# Editing a nanobody against a GH16 domain protein

The nanobody covered a surface where several loops met a patch of strands bearing aromatic and charged side chains. The target was a GH16 domain-containing protein from Actinomycetota, possibly one domain of a longer chain. All structures and binding effects here came from computation, and none was measured.

Target sequence: MATATIHDDFDGGELDPTSWVDHYLPQWTTPERSAARYDWPSDGIRLRIDADQPGWREADGPMRVSNLQTGTFSGPADSTRGTHRHRLDGLRVVTPQPTRRLWTPTAGEVTVRVSASADPTVMVGIWLVGFEASGPEDSGELCIAELFGDKVGASTSIVRVGIKAHHDPRLVDEIRDIPLAIDATQPHSYGVRWSSDVTEFSVDGVVVMTSGQRVSYEQQLMIDLFEFPSSSVRAPANYPKSARIHSVRATSAT

Starting nanobody: EVQLVESGGGLVQAGGSLGLSCSASGLDFRFYVMGWYRQAPGKQREFVARINVVGETDYADTVKGRFTISRDNAKNTVYLQMNSLKPEDTAVYYCSSDLGERLEYWGQGTLVTVSS

The two are predicted to dock like this:
């Protein structure tokens, strides 16, 4: 049964299984490749990329991800149905997932307090993605924040926000790279409120973008740390790479 | 820094052919999904073709059978062979690269004009 709220400070030393799946889109790959790495500092949960962590999928090269998400959905093995099928020609189900609606509302509000990384090879993502259980066109994304390590700094950080249509023909891409006078490696709050009328994206409680586009289907929350491959040598001394999630506040309007 | 530079655009008669190329620098080309998009005047940028790191390809329905994407990892170059060109293929063609659909780079574009 789906919960109406998430109020998680990550202070119990263990992940709440009624709110979180600790894999990145596990249906599209193997369990070991989708599994998140994380630990428990005093100020929340630290997502990690470890030196020995496998890449998410071979077809995507050595990209690695540690992710928390609020649901799962897929069809049977070798089918093409599943949440966030972002590559129509390359994603087939490897590890079938039961339908789990831990928090998948059609409208509501999310605020995530995060300390991002300035490592130029990583990105912190905070997204609501279409759950797609009712159909593959229900794929639109509310990008609450994408924080690229080479775009964050002590004086100014670029926060990417907005709407990605993916395969929803009712939406158009509406993505903004917003320069803000913040140090995104320190704790800041990134949020969205969305309804049938309006979508508002905020940083530290200040609205930074508003859209009239309407996402009216189930969304799941995803919070992740990506590492992208680079020409740099992957020396063990550069690991772990990490970001901190300090808290999540999520409420359903339905 | 990362640069994608398209070439091969120009004026061509309907029914003709044209080959585009895109040279990449400042990235490890082997790891990137490469693609082509196009934007006609007054229209949104639209997907044309994509080739992933293992060589699998995807095409927009409007170009399938007429266009072929390929890559040469040794030359850090992606190609778009366009055959049976129509006036509606007239657009600025952009090379793209991405990792995980989250880290994207774009070229400046090359103009293709197909005359009737």
């Amino acid at each position: 049964m789906a919960t109406a709220t998430i109020h998680d400070d990550f202070d119990g030393g263990e992940l709440d299984p009624t709110s979180w799946v600790d894999h990145y889109l596990p249906q599209w790959t193997t369990p070991e490749r989708s599994a998140a790495r994380y630990d428990w500092p005093s100020d929340g949960i630290r997502l990690r990329i470890d030196a020995d962590q496998p890449g998410w999928r071979e077809a995507d090269g050595p990209m690695r991800v540690s992710n928390l998400q609020t649901g799962t959905f897929s069809g049977p093995a070798d089918s093409t149905r599943g949440t966030h099928r972002h590559r129509l020609d390359g994603l087939r189900v490897v590890t079938p997932q039961p339908t789990r609606r831990l928090w998948t509302p059609t409208a509501g509000e999310v605020t995530v307090r995060v300390s991002a990384s300035a490592d130029p090879t990583v990105m912190v993502g905070i997204w609501l993605v279409g759950f797609e259980a009712s159909g593959p066109e229900d794929s639109g994304e509310l990008c609450i924040a994408e924080l690229f390590g080479d775009k964050v700094g002590a004086s100014t950080s670029i926060v990417r926000v907005g709407i990605k249509a993916h395969h929803d023909p009712r939406l158009v891409d509406e993505i903004r790279d917003i320069p803000l006078a913040i140090d995104a490696t320190q704790p800041h709050s990134y949020g969205v409120r969305w309804s049938s009328d309006v979508t508002e994206f905020s940083v530290d409680g200040v609205v930074v973008m508003t859209s009239g586009q309407r996402v009216s289907y189930e969304q799941q929350l995803m919070i992740d740390l990506f590492e992208f491959p680079s020409s740099s040598v992957r020396a063990p001394a550069n690991y772990p790479k990490s970001a901190r999630i300090h808290s999540v506040r999520a409420t359903s309007a339905t | 820094e990362v640069q994608l530079v398209e070439s091969g655009g120009g004026l061509v008669q309907a029914g003709g052919s044209l080959g585009l190329s895109c040279s990449a620098s400042g990235l490890d080309f082997r790891f990137y999904v490469m693609g082509w998009y196009r934007q006609a005047p007054g229209k949104q940028r639209e997907f044309v073709a994509r080739i992933n790191v293992v060589g699998e390809t995807d095409y927009a329905d409007t170009v399938k059978g007429r266009f072929t994407i390929s890559r040469d990892n040794a030359k850090n170059t992606v190609y778009l062979q366009m055959n049976s060109l129509k006036p509606e293929d007239t657009a600025v063609y952009y090379c793209s690269s991405d990792l995980g659909e989250r880290l994207e780079y774009w070229g400046q574009g090359t103009l293709v004009t197909v005359s009737s």

Numbering runs sequentially along each chain, without an antibody scheme. Each mutant was compared with the parent, the best design up to that point.

## R50Y

R50Y weakened predicted binding. In CDR2, Arg50 had sat near the target's like-charged Arg87, while tyrosine packed on target Leu88 and Asp89 and hydrogen-bonded to the latter's backbone. These seemingly favorable contacts did not explain the loss.

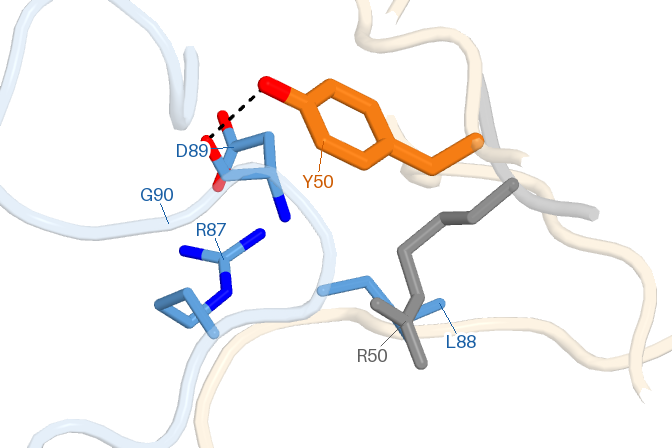
R50Y near target Arg87, Leu88 and Asp89, with the old side chain gray, the new one orange and target residues blue. These views use one predicted model apiece and draw its polar contacts as dashes; the text counts only contacts that most of the models share.

## F31Y, T57G and R102S

Together, F31Y, T57G and R102S were expected to hurt, and the mutant could not be placed reliably. Binder Phe31 had rested on target Pro62 and Pro229, while Thr57 had no consistent contact. Arg102, in CDR3, had formed salt bridges with target Glu141 and Glu146, which serine cannot do, though no single edit could be blamed.

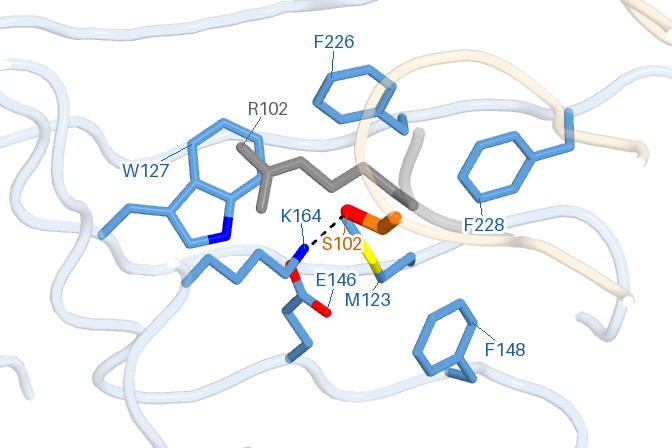
R102S with target Trp127, Glu146 and Phe228.

## E56K

Predicted binding was far weaker with E56K. Glu56 in CDR2 had no lasting hold on the target, yet reversing its charge left the binding geometry uncertain. The contacts offered no explanation.

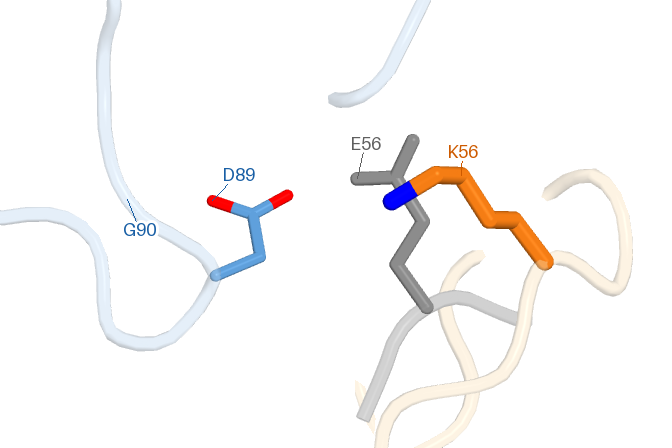
E56K with target Asp89 and Gly90.

## R102H

R102H was expected to hurt and gave no dependable complex. Besides its salt bridges, Arg102 had hydrogen-bonded to target His84 and lain against Met123, Trp127 and Phe228. Histidine, shorter and mostly neutral, probably could not supply both reach and charge.

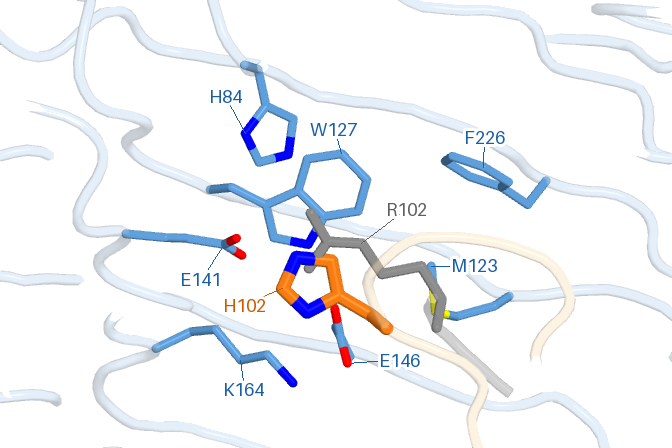
R102H among target His84, Trp127, Glu141 and Glu146.

## F31L, Y32K and L99A

Combining F31L, Y32K and L99A gave weaker predicted binding and an uncertain placement. All three original side chains had met target Pro229, Tyr32 only lightly, and Leu99 also covered target Phe228. Losing nonpolar surface there was a plausible shared cause.

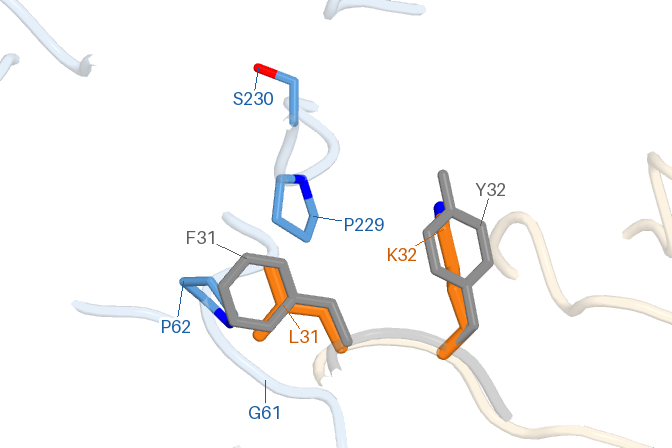
F31L and Y32K, laid onto the parent's pose, near target Pro62 and Pro229.

## V33I and L99I

V33I with L99I left predicted binding about the same. Ile33 only grazed target Arg87, where valine had packed, while Ile99 kept target Phe228 and Pro229 and added Met63. These conservative edits seemed tolerated as a pair but were not kept.

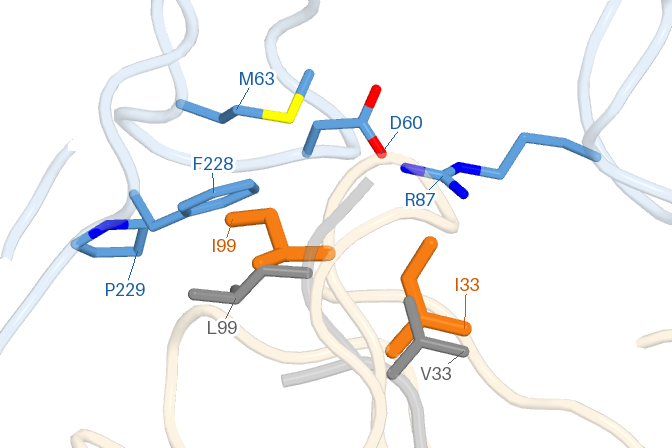
L99I and V33I with target Met63, Arg87, Phe228 and Pro229.

## R102Y

R102Y made predicted binding much weaker, with no trustworthy pose. A ring might have suited the target's Trp127 and Phe228, but tyrosine could not replace the salt bridges to its glutamates. The site appeared to need more than packing.

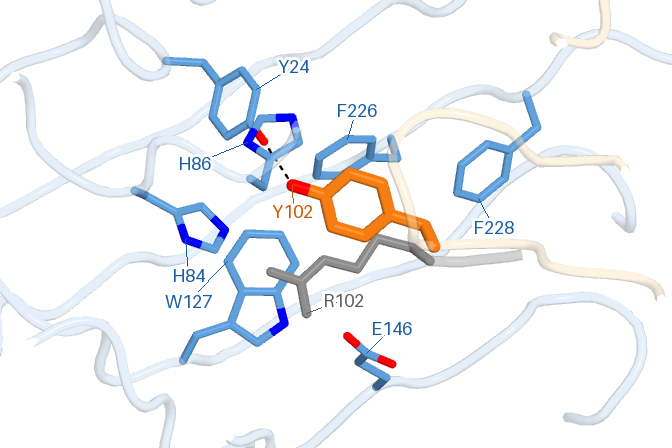
R102Y with target Trp127, Glu146 and Phe228.

## V33P, G55D and E101G

V33P, G55D and E101G were together expected to help, and this mutant became the parent. Position 33 traded packing on target Arg87 for a light touch on Ala59, and position 55 still had no stable contact. Gly101 merely brushed target His86, where glutamate had packed, and Lys164.

The gains lay elsewhere: binder Tyr32 packed on target Pro229, and binder Val53 added packing on target Gly61 and a backbone hydrogen bond with Ala59. The loops may have settled more snugly.

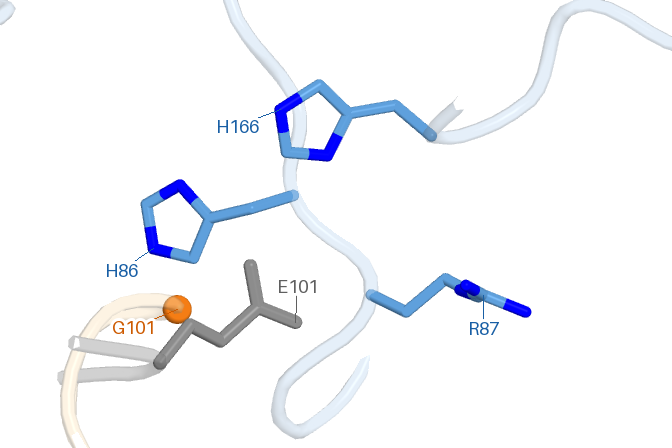
E101G beside target His86, Arg87 and His166.

## L103Y

Predicted binding weakened with L103Y. Leu103 in CDR3 had packed on target Phe228, and tyrosine reached Phe148 as well. The extra contact did not account for the result, though a polar hydroxyl may have suited these nonpolar rings poorly.

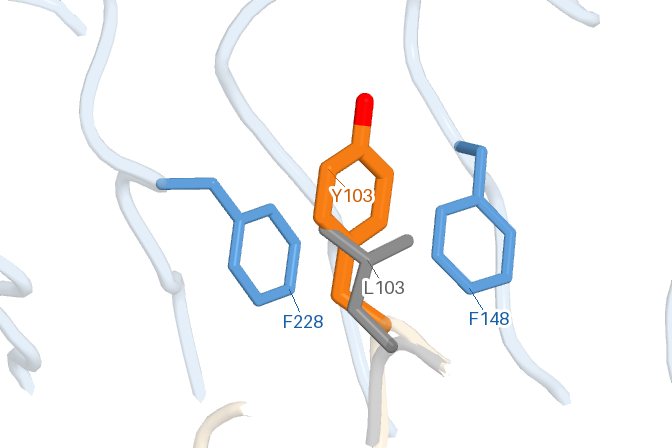
L103Y with target Phe148 and Phe228.

## P33V

P33V, a reversion in CDR1, was expected to hurt. Proline had skimmed target Ala59, and valine skimmed both Ala59 and Asp60. This isolated a benefit from proline, perhaps through its restraint of the backbone, since its contact was so slight.

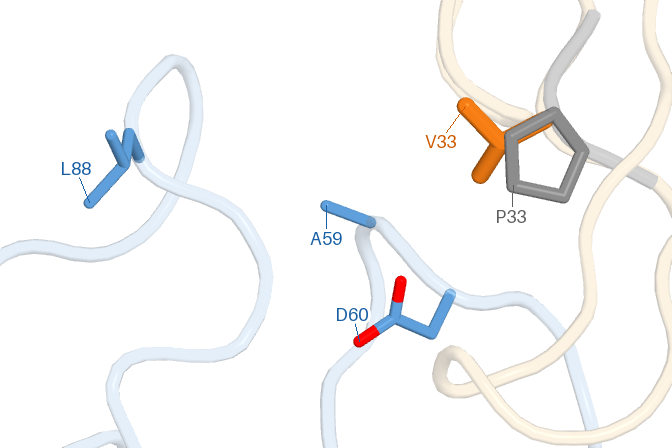
P33V near target Ala59 and Asp60.

## P33A and N52L

With P33A and N52L, predicted binding was far weaker. Ala33 brushed target Arg87 instead of Ala59, and Leu52 only grazed both, where asparagine had packed on Ala59. Binder Tyr32 lost its hold on target Pro229, and binder Leu99 left target Asp60, suggesting a disturbance across the loops.

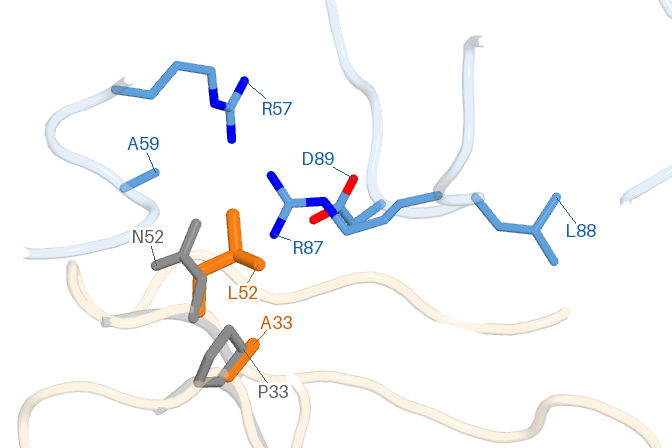
N52L and P33A with target Ala59, Arg87 and Asp89.

## D58F

D58F strengthened predicted binding and was carried forward. Asp58 in CDR2 had no regular contact in the parent, although in the starting design it had sat near the target's like-charged Asp89. Phenylalanine packed on target Asp89 and Gly90, while binder Arg50 shifted its packing from Asp89 to Arg87. Added surface and the removal of a negative charge could both have contributed.

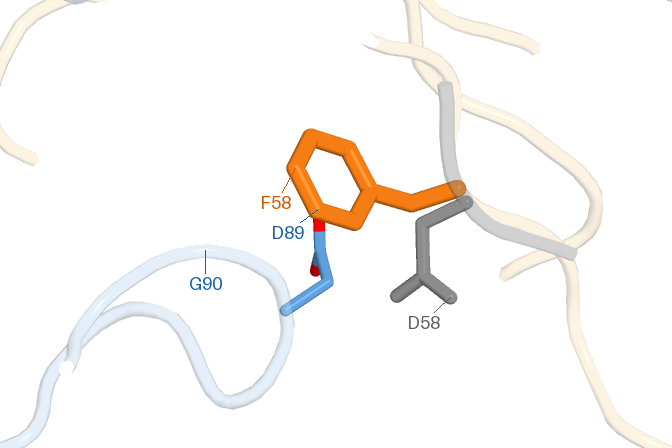
D58F beside target Asp89 and Gly90.

## V53K

V53K was expected to hurt. Lysine kept the backbone bond to target Ala59 and packing on Ala59 and Gly61, but lost Asp60 despite its opposite charge. Binder Phe31, Tyr32 and Leu99 all stopped packing on target Pro229, so compact valine may have seated the nanobody better.

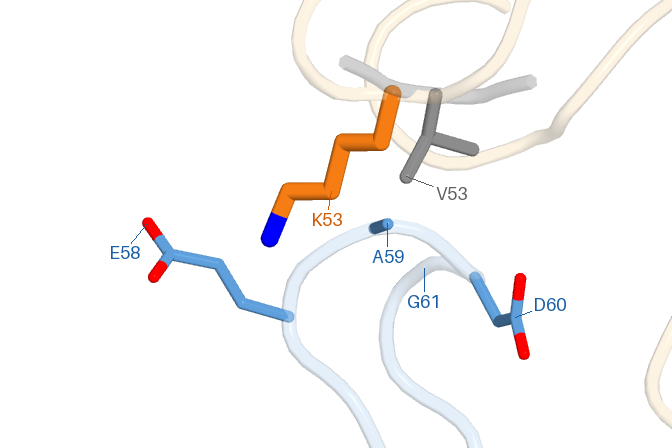
V53K with target Ala59, Asp60 and Gly61.

## R50I and E104Q

Predicted binding was stronger with R50I and E104Q, and both entered the parent. Arg50 had formed a salt bridge with target Asp89 but also pressed against positively charged Arg87. Isoleucine packed on target Leu88 and Asp89, and framework Phe47 joined it on Leu88. Binder Leu103 gained target Phe148, while binder Phe58 lost target Gly90.

Position 104 made no persistent contact either way, but neither edit was tested alone. Tyrosine at 50 had fared worse in an earlier parent, so removing the charge was apparently not enough in itself.

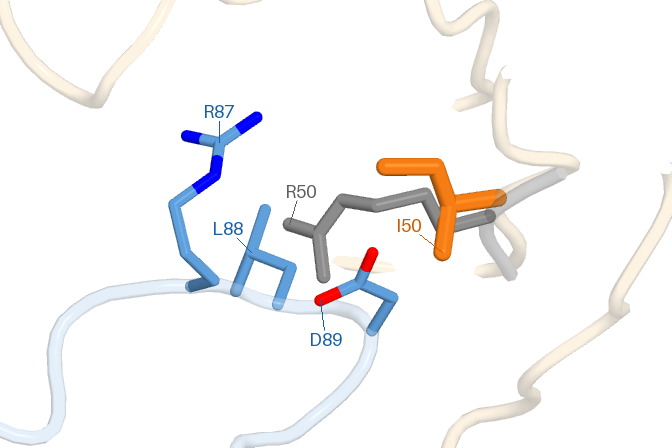
R50I with target Arg87, Leu88 and Asp89.

## Y32H, F58K and R102L

Y32H, F58K and R102L were jointly expected to hurt badly. His32 lost tyrosine's hydrogen bonds to the backbone of target Pro229 and Ser230, while Lys58 still packed on target Asp89. Leu102 stayed against the target's aromatic rings but gave up His84, Met123 and the salt bridges. Binder Asp98 also lost its bonds to target Arg87, leaving several possible causes.

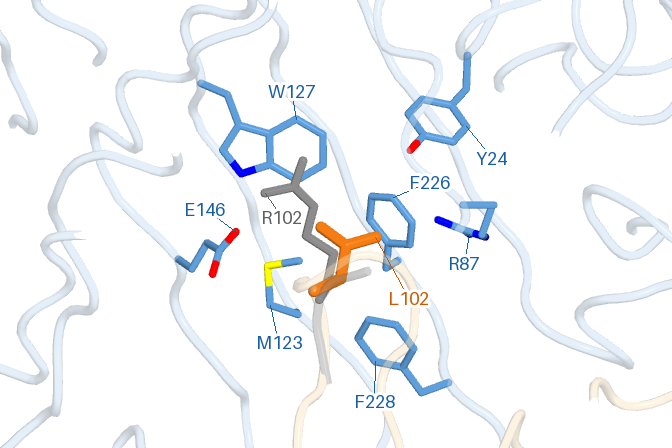
R102L among target Trp127, Glu146, Phe226 and Phe228.

## F31I, I50M and R102K

F31I, I50M and R102K produced weaker predicted binding. Ile31 kept target Pro62 and added Ser231, and Met50 matched isoleucine's contacts. Lys102 preserved the packing and the bond to target His84, yet lacked the salt bridges. Arginine's broader charged tip may have mattered, although the other edits clouded that inference.

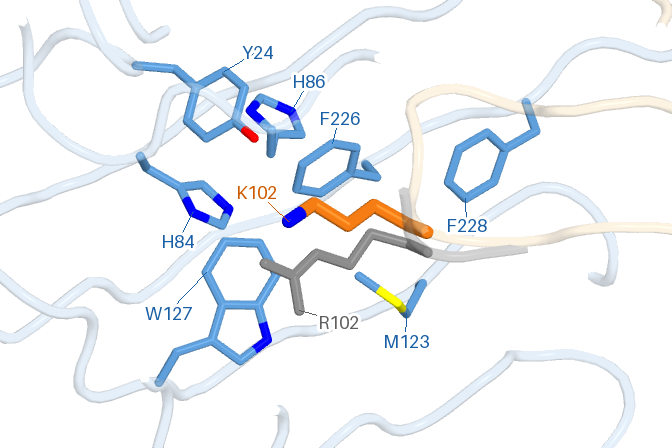
R102K with target His84, Met123, Trp127 and Phe228.

## What the target wants from a binder

The best design carried V33P, R50I, G55D, D58F, E101G and E104Q. Its predicted binding was far stronger than the starting nanobody's, and its interface was modelled with confidence.

Final nanobody: EVQLVESGGGLVQAGGSLGLSCSASGLDFRFYPMGWYRQAPGKQREFVAIINVVDETFYADTVKGRFTISRDNAKNTVYLQMNSLKPEDTAVYYCSSDLGGRLQYWGQGTLVTVSS

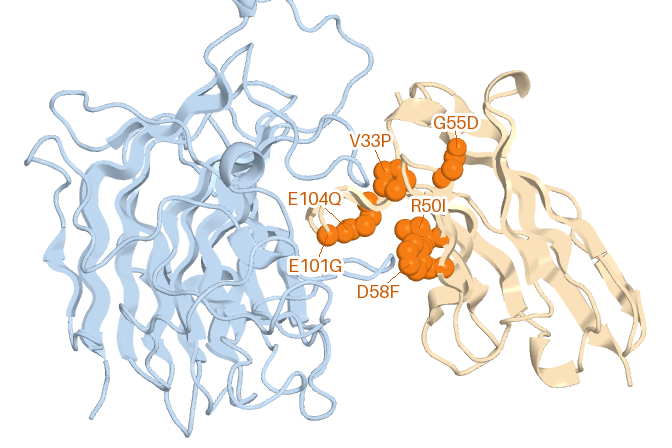
The final complex, with the target pale blue, the binder pale orange and side chains that differ from the start as orange spheres.

The predictions favored arginine at binder position 102, lying along the target's aromatic rings and pairing with its Glu141 and Glu146. Every mutant that replaced it fared worse. Nearby, aliphatic side chains at 99 and 103 covered target Phe228, and binder Asp98 paired with target Arg87.

Along the target's loops, the predictions favored binder Phe31 on Pro62, Tyr32 on Pro229 and Ser230, and Asn52 and Val53 on Ala59, with proline at 33 possibly steadying the fit. Binder Ile50 and Phe58, with framework Tyr37 and Phe47, gave target Leu88 and Asp89 a largely nonpolar face to rest on.

The modelled results argued against lysine at 53 or 56, tyrosine at 50 or 103, and giving up Pro33. Extra contacts alone were an unreliable guide to stronger predicted binding.